Engineer: The target is an anti-sigma factor antagonist from Actinomycetota: MQLDVQRYARDTCVVLAVLGELDLAGAPRLRQSVVSETATGIRHLVLDLTAVDFIDSTGLGVVVGALRRLRAHDAELSVVCPEQRIRRVFEMCDLDRVFTLHETVDDAVSARESV

The starting binder is a nanobody, numbered sequentially along its chain: QVQLVESGGALVQPGGSLRLSCAASGFTGEVVSMSWYRQAPGKEREWVAAISVLEDKISYEDSVKGRFTISRDDARNTVYLQMNSLKPEDTAVYYCARLDLDDSGVEIYWGQGTQVTVSS

How does it sit?

Analyst: Against a mostly helical face. Binder Glu30 salt-bridges target Arg68, and CDR2 covers target Leu67. Framework Tyr37 and Trp47 meet target Asp94 and Arg97, while CDR3 lies along the target helix from Ser57 to Val64. All structures and shifts in binding here are computed predictions, unconfirmed by measurement.

Engineer: Take E55R/L101F. Glu55 rests on target Leu67, and Leu101 on target Gly61 and Val64. What happens?

Analyst: The pair comes out far ahead in the prediction and becomes the parent sequence. Arg55 hydrogen-bonds to the target's Val98 backbone, despite the like charge of nearby Arg71. Phe101 spans target Val64, Gly65 and Arg68. The added bond and the broad ring over glycine may both help.

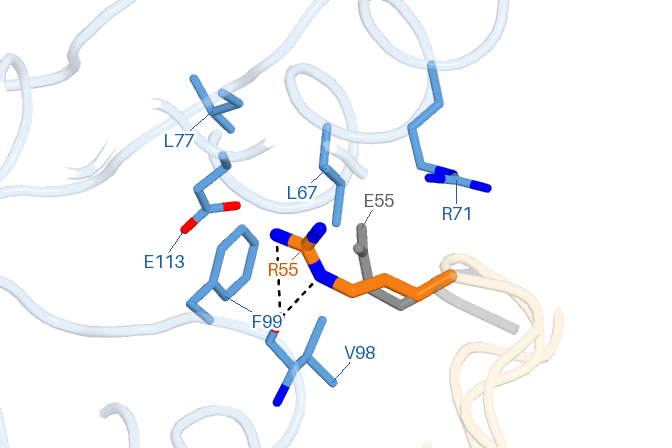
E55R near target Leu67, Arg71 and Val98, with the old side chain gray, the new orange and target residues blue. In every panel, a dashed line is a polar contact in that particular model; the text follows the consensus of the predictions, so the two can differ.

Engineer: E30N/G105L? Glu30 has its salt bridge, and Gly105 grazes target Ser57, Thr58 and Gly61.

Analyst: That falls far behind. Neutral Asn30 hydrogen-bonds to target Arg68 and Leu105 contacts target Thr58, but binder Ser104 and Val106 lose their backbone hydrogen bonds. Those losses or the missing charge could be responsible.

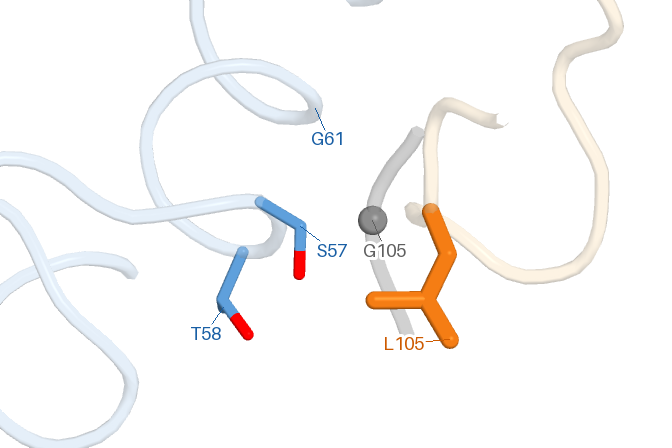
G105L beside target Ser57, Thr58 and Gly61.

Engineer: And S33T/L99P/F101M? Ser33 brushes target Asp94, Leu99 contacts target Leu95, and Phe101 covers the helix.

Analyst: The prediction puts it far behind. The pose shifts, with Thr33 and Pro99 meeting target Cys93 and Met101 moving to target Ser57 and Leu60. Binder Arg55, Ser104 and Val106 lose hydrogen bonds. Proline may distort CDR3, though its effect isn't isolated.

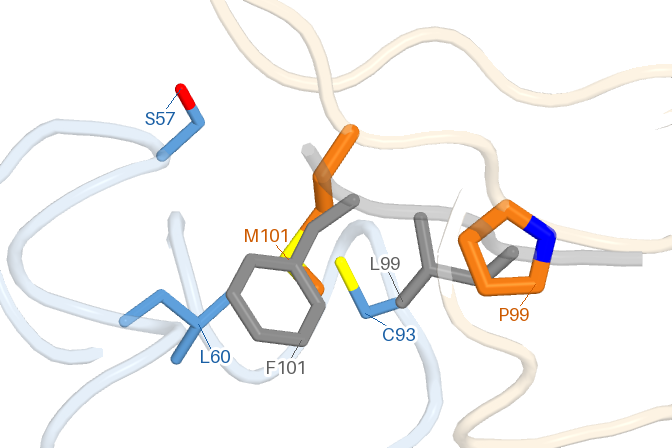
F101M and L99P near target Ser57, Leu60 and Cys93, with the old binder overlaid on the new pose.

Engineer: What about D103G/G105H? Asp103 has no stable contact, and Gly105 only skims the helix.

Analyst: This comes out ahead and is carried forward. His105 lies against target Ser57 and Thr58, and binder Lys57 reaches target Val115, although binder Ser104 loses its hydrogen bond. Histidine plausibly adds surface while glycine lets the loop adjust.

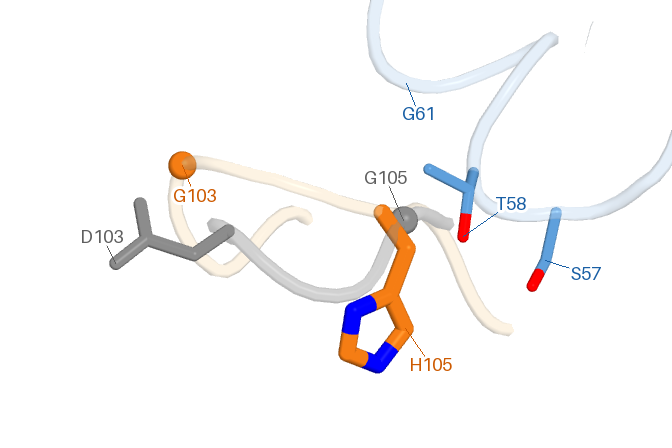
G105H and D103G with target Ser57, Thr58 and Gly61.

Engineer: S52T/S104T? Ser52 lightly touches target Arg97 and Val98, and Ser104 the area around target Thr58.

Analyst: It comes out about level, so the parent sequence stays. Thr52 gains packing against target Val98 while binder Arg55 loses it, possibly an even trade. Thr104 remains peripheral.

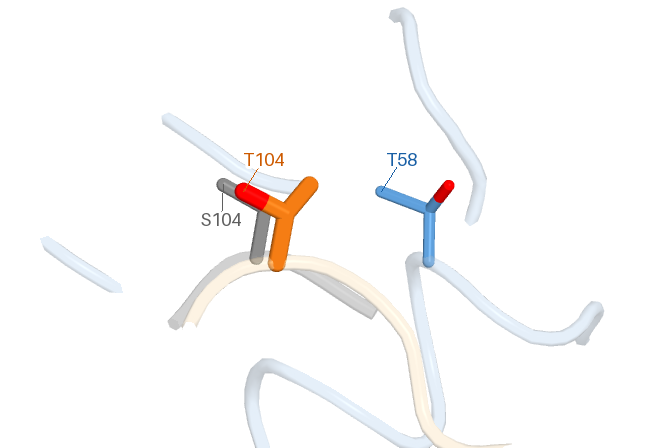
S104T beside target Thr58.

Engineer: How does E30D/S52N do, changing the salt-bridging glutamate and that same Ser52?

Analyst: It lands behind in the prediction, although Asn52 bonds to the backbone of target Arg97 and Val98. Asp30 keeps the salt bridge to target Arg68 but loses the packing, suggesting that length matters alongside charge.

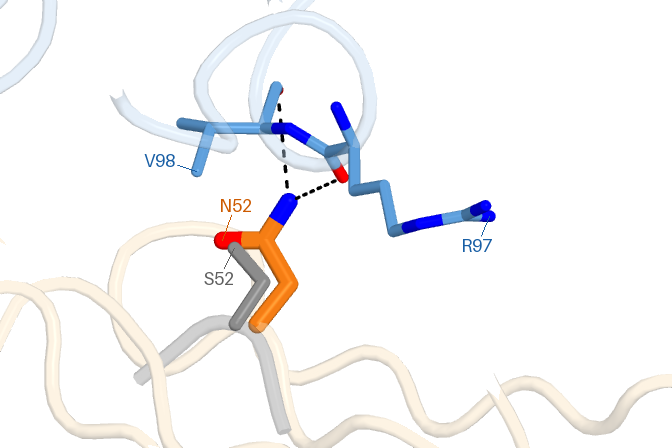
S52N beside target Arg97 and Val98.

Engineer: S33L/K57E/S104G? Ser33 now hydrogen-bonds to target Asp94, Lys57 contacts target Val115, and Ser104 skims the helix.

Analyst: These come out ahead, giving a new parent sequence. Leu33 packs against target Asp94 and Val98, and binder Ile108 also reaches Asp94. Glu57 and Gly104 hardly touch anything, so added nonpolar coverage is a plausible reason.

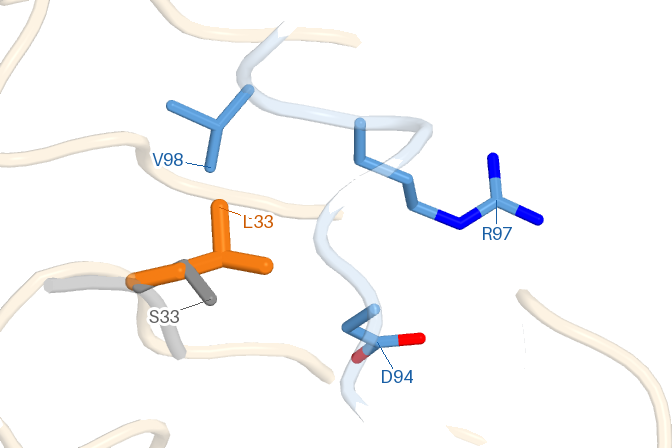
S33L among target Asp94, Arg97 and Val98.

Engineer: Then E30R/L33V, where Glu30 pairs with target Arg68 and Leu33 covers target Asp94 and Val98?

Analyst: Far behind in the prediction. Arg30 puts a positive charge beside target Arg68, and shorter Val33 no longer packs against target Val98. Repulsion and lost reach probably both hurt.

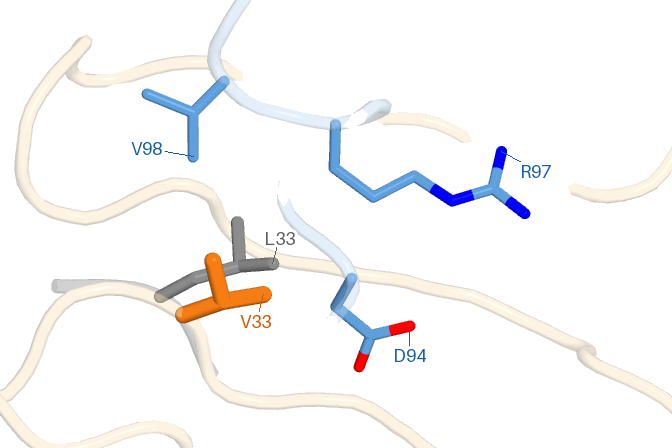
L33V among target Asp94, Arg97 and Val98.

Engineer: S35Y/F101L/G104L? Ser35 hydrogen-bonds to target Asp94, Phe101 stretches from target Gly61 to Arg68, and Gly104 grazes the helix.

Analyst: This round comes out far behind. Tyr35 trades the hydrogen bond for packing, Leu101 retains only target Gly61, and Leu104 adds little. Binder Arg55 also loses its bond to target Val98. Reduced helix coverage and lost bonds likely contribute.

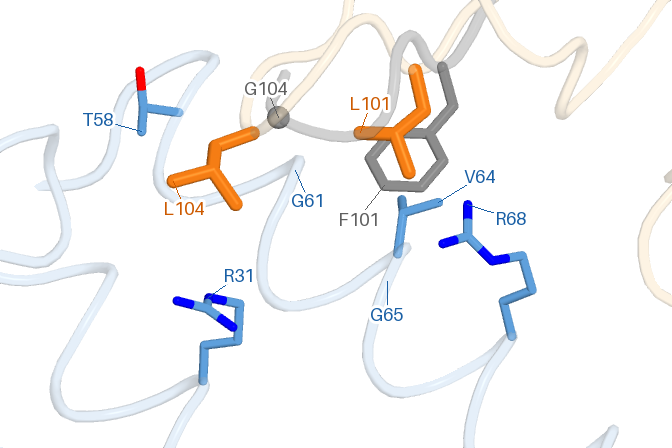
F101L and G104L with target Thr58, Gly61, Val64 and Arg68.

Engineer: What of G104S/I108W? Gly104 makes glancing contact, and Ile108 sits against target Cys93 and Asp94.

Analyst: The pair falls behind. Ser104 stays marginal. Trp108 bonds to the target's Cys93 backbone, but binder Leu33, Ser35 and Tyr37 lose contacts at target Val98 or Asp94, perhaps displaced by its bulk.

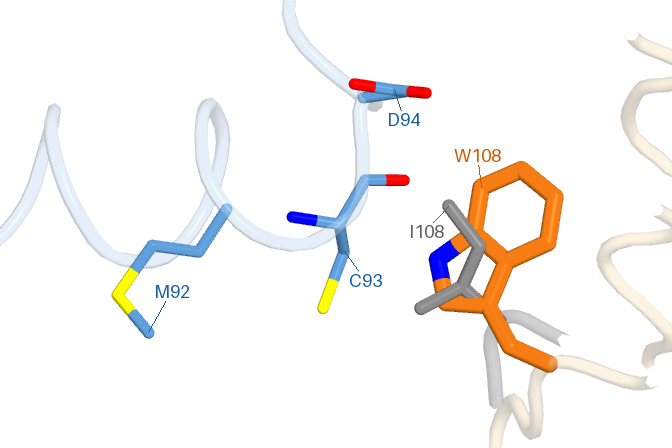
I108W beside target Met92, Cys93 and Asp94.

Engineer: E30R/R55G/L99Y? On the target, Glu30 holds Arg68, Arg55 holds Leu67 and Val98, and Leu99 touches Cys93 and Leu95.

Analyst: It comes out far behind, with no reliable pose to read contacts from. Reversing one charge and deleting a hydrogen-bonding side chain may remove important anchors.

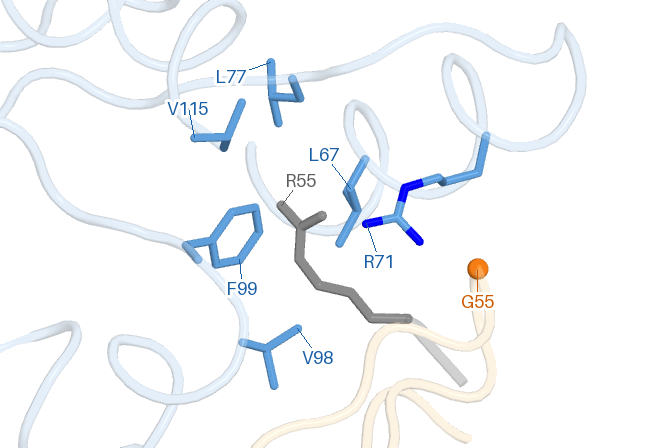
R55G with target Leu67, Arg71 and Val98.

Engineer: And E30N/S52T, replacing the partner of target Arg68 and a serine brushing target Val98?

Analyst: The prediction leaves it far behind, and its placement is uncertain. Because S52T appeared in a level round, suspicion falls on losing Glu30.

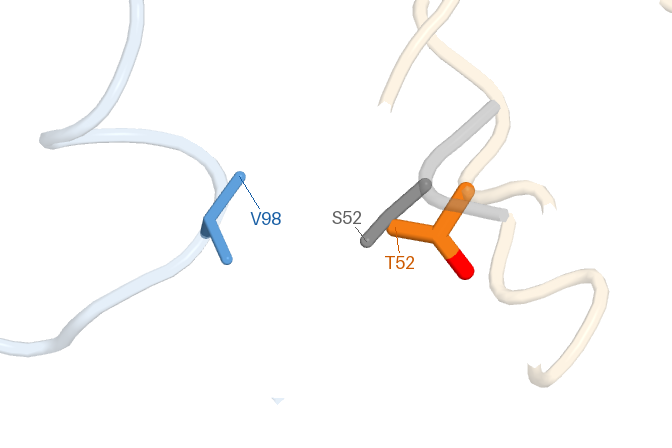
S52T near target Val98, with the variant overlaid on the earlier pose.

Engineer: E57K/I108L? Glu57 scarcely reaches target Val115, and Ile108 contacts target Cys93 and Asp94.

Analyst: About level, so neither is kept. Lys57 finds no steady partner, and Leu108 retains target Cys93. Both positions seem to tolerate these swaps.

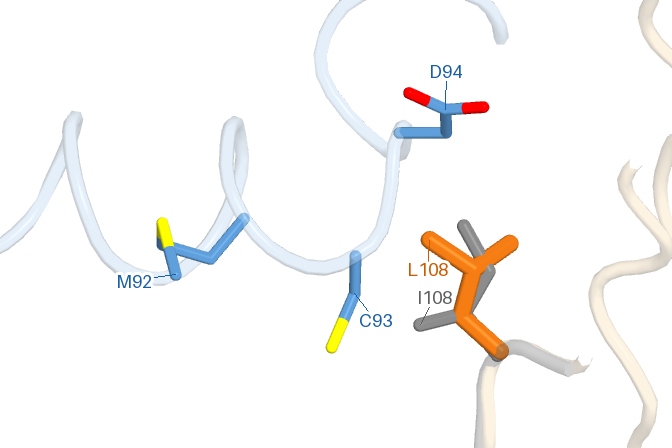
I108L beside target Met92, Cys93 and Asp94.

Engineer: How about S52W/V106H? Ser52 grazes target Val98. Val106 packs against target Leu60 and Val64 and bonds backbone to backbone with target Ser57.

Analyst: That ends far behind, without a dependable pose. Tryptophan may be too large, or polar histidine may suit the hydrophobic patch poorly.

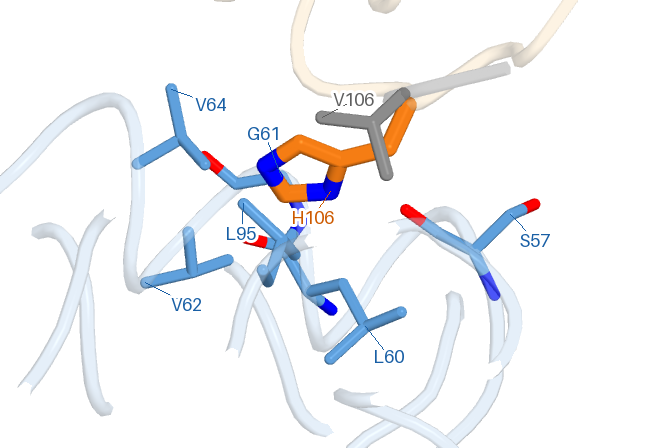
V106H near target Ser57, Leu60 and Val64, with the variant overlaid on the earlier pose.

Engineer: S52N/L99V/I108L? Ser52 skims target Val98, Leu99 contacts target Cys93 and Leu95, and Ile108 meets target Cys93 and Asp94.

Analyst: The trio comes out ahead in the prediction and becomes the parent sequence. Asn52 packs against target Val98 and bonds to its backbone, Val99 loosens its contacts, and Leu108 keeps target Cys93. Binder Arg55 gains a salt bridge to target Glu76. The new polar contacts may explain the gain, which would point to E30D as the earlier liability beside S52N.

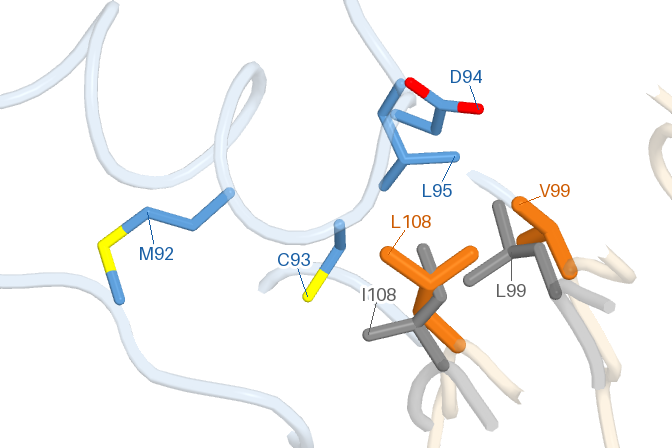
I108L and L99V with target Cys93, Asp94 and Leu95.

Engineer: V32I/L54I/G104P? Val32 touches target Val64 and Val98, Leu54 covers target Leu67 and Arg68, and Gly104 remains peripheral.

Analyst: It comes out behind. Ile54 adds target Arg71 and Pro104 touches little, but binder Ile32 and Asn52 both lose packing against target Val98. The altered shapes may spoil the fit there.

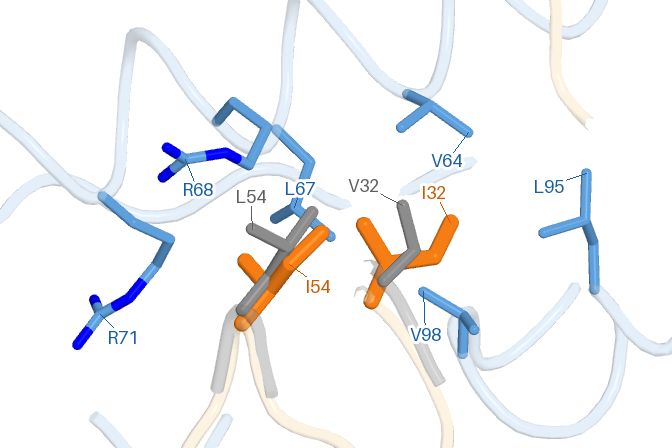
L54I and V32I with target Val64, Leu67, Arg71 and Val98.

Engineer: L33G/R55L/F101L? Leu33 covers target Asp94, Arg97 and Val98, Arg55 bonds to target Glu76, Leu77 and Val98, and Phe101 lies along the helix.

Analyst: This comes out far behind, in a different pose. Gly33 has no lasting contact, Leu55 moves to target Val64, Leu95 and Val98, and Leu101 to target Asp56 and Ser57. Shrinking these side chains together probably removes what held the orientation.

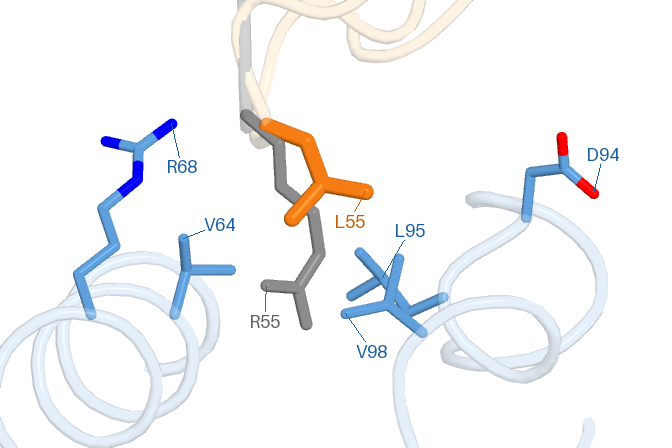
R55L near target Val64, Leu95 and Val98, with the old binder overlaid on the new pose.

Engineer: Which design is best overall?

Analyst: The one carrying S33L/S52N/E55R/K57E/L99V/L101F/D103G/S104G/G105H/I108L, far ahead of the start in the prediction and with a confidently modelled interface: QVQLVESGGALVQPGGSLRLSCAASGFTGEVVLMSWYRQAPGKEREWVAAINVLRDEISYEDSVKGRFTISRDDARNTVYLQMNSLKPEDTAVYYCARVDFDGGHVELYWGQGTQVTVSS

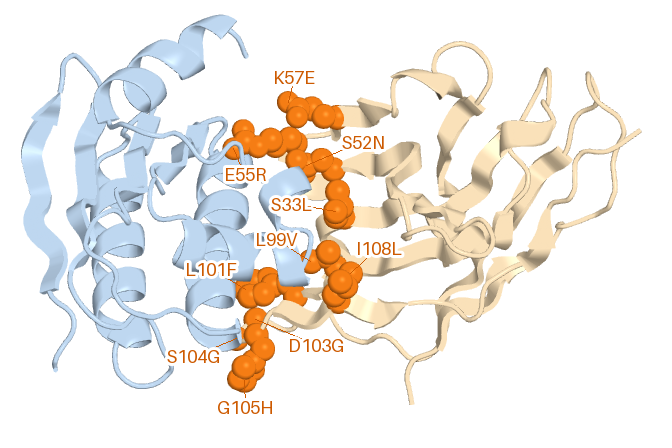
The final complex, with the target pale blue, the binder pale orange and side chains that differ from the start as orange spheres.

Engineer: What does this target want from a binder?

Analyst: The changes came in groups, so individual roles are inferred. Along the target helix, the predictions favor glutamate at binder position 30 against Arg68, an aromatic ring at 101 over Gly61 to Arg68, and a compact hydrophobe at 106 against Leu60 and Val64, with its backbone bond intact.

Around target Val98, they favor nonpolar packing from binder Val32 and Leu33, with Asn52 and Arg55 donating hydrogen bonds to the target's backbone. Binder Leu54, Tyr37 and Trp47 maintain contacts with target Leu67, Asp94 and Arg97, respectively.

They disfavor designs that shorten, neutralize or reverse the charge of binder Glu30, shrink positions 33, 55 or 101, or put large aromatics at 35, 52 or 108. A new contact tends not to pay when established ones are lost with it.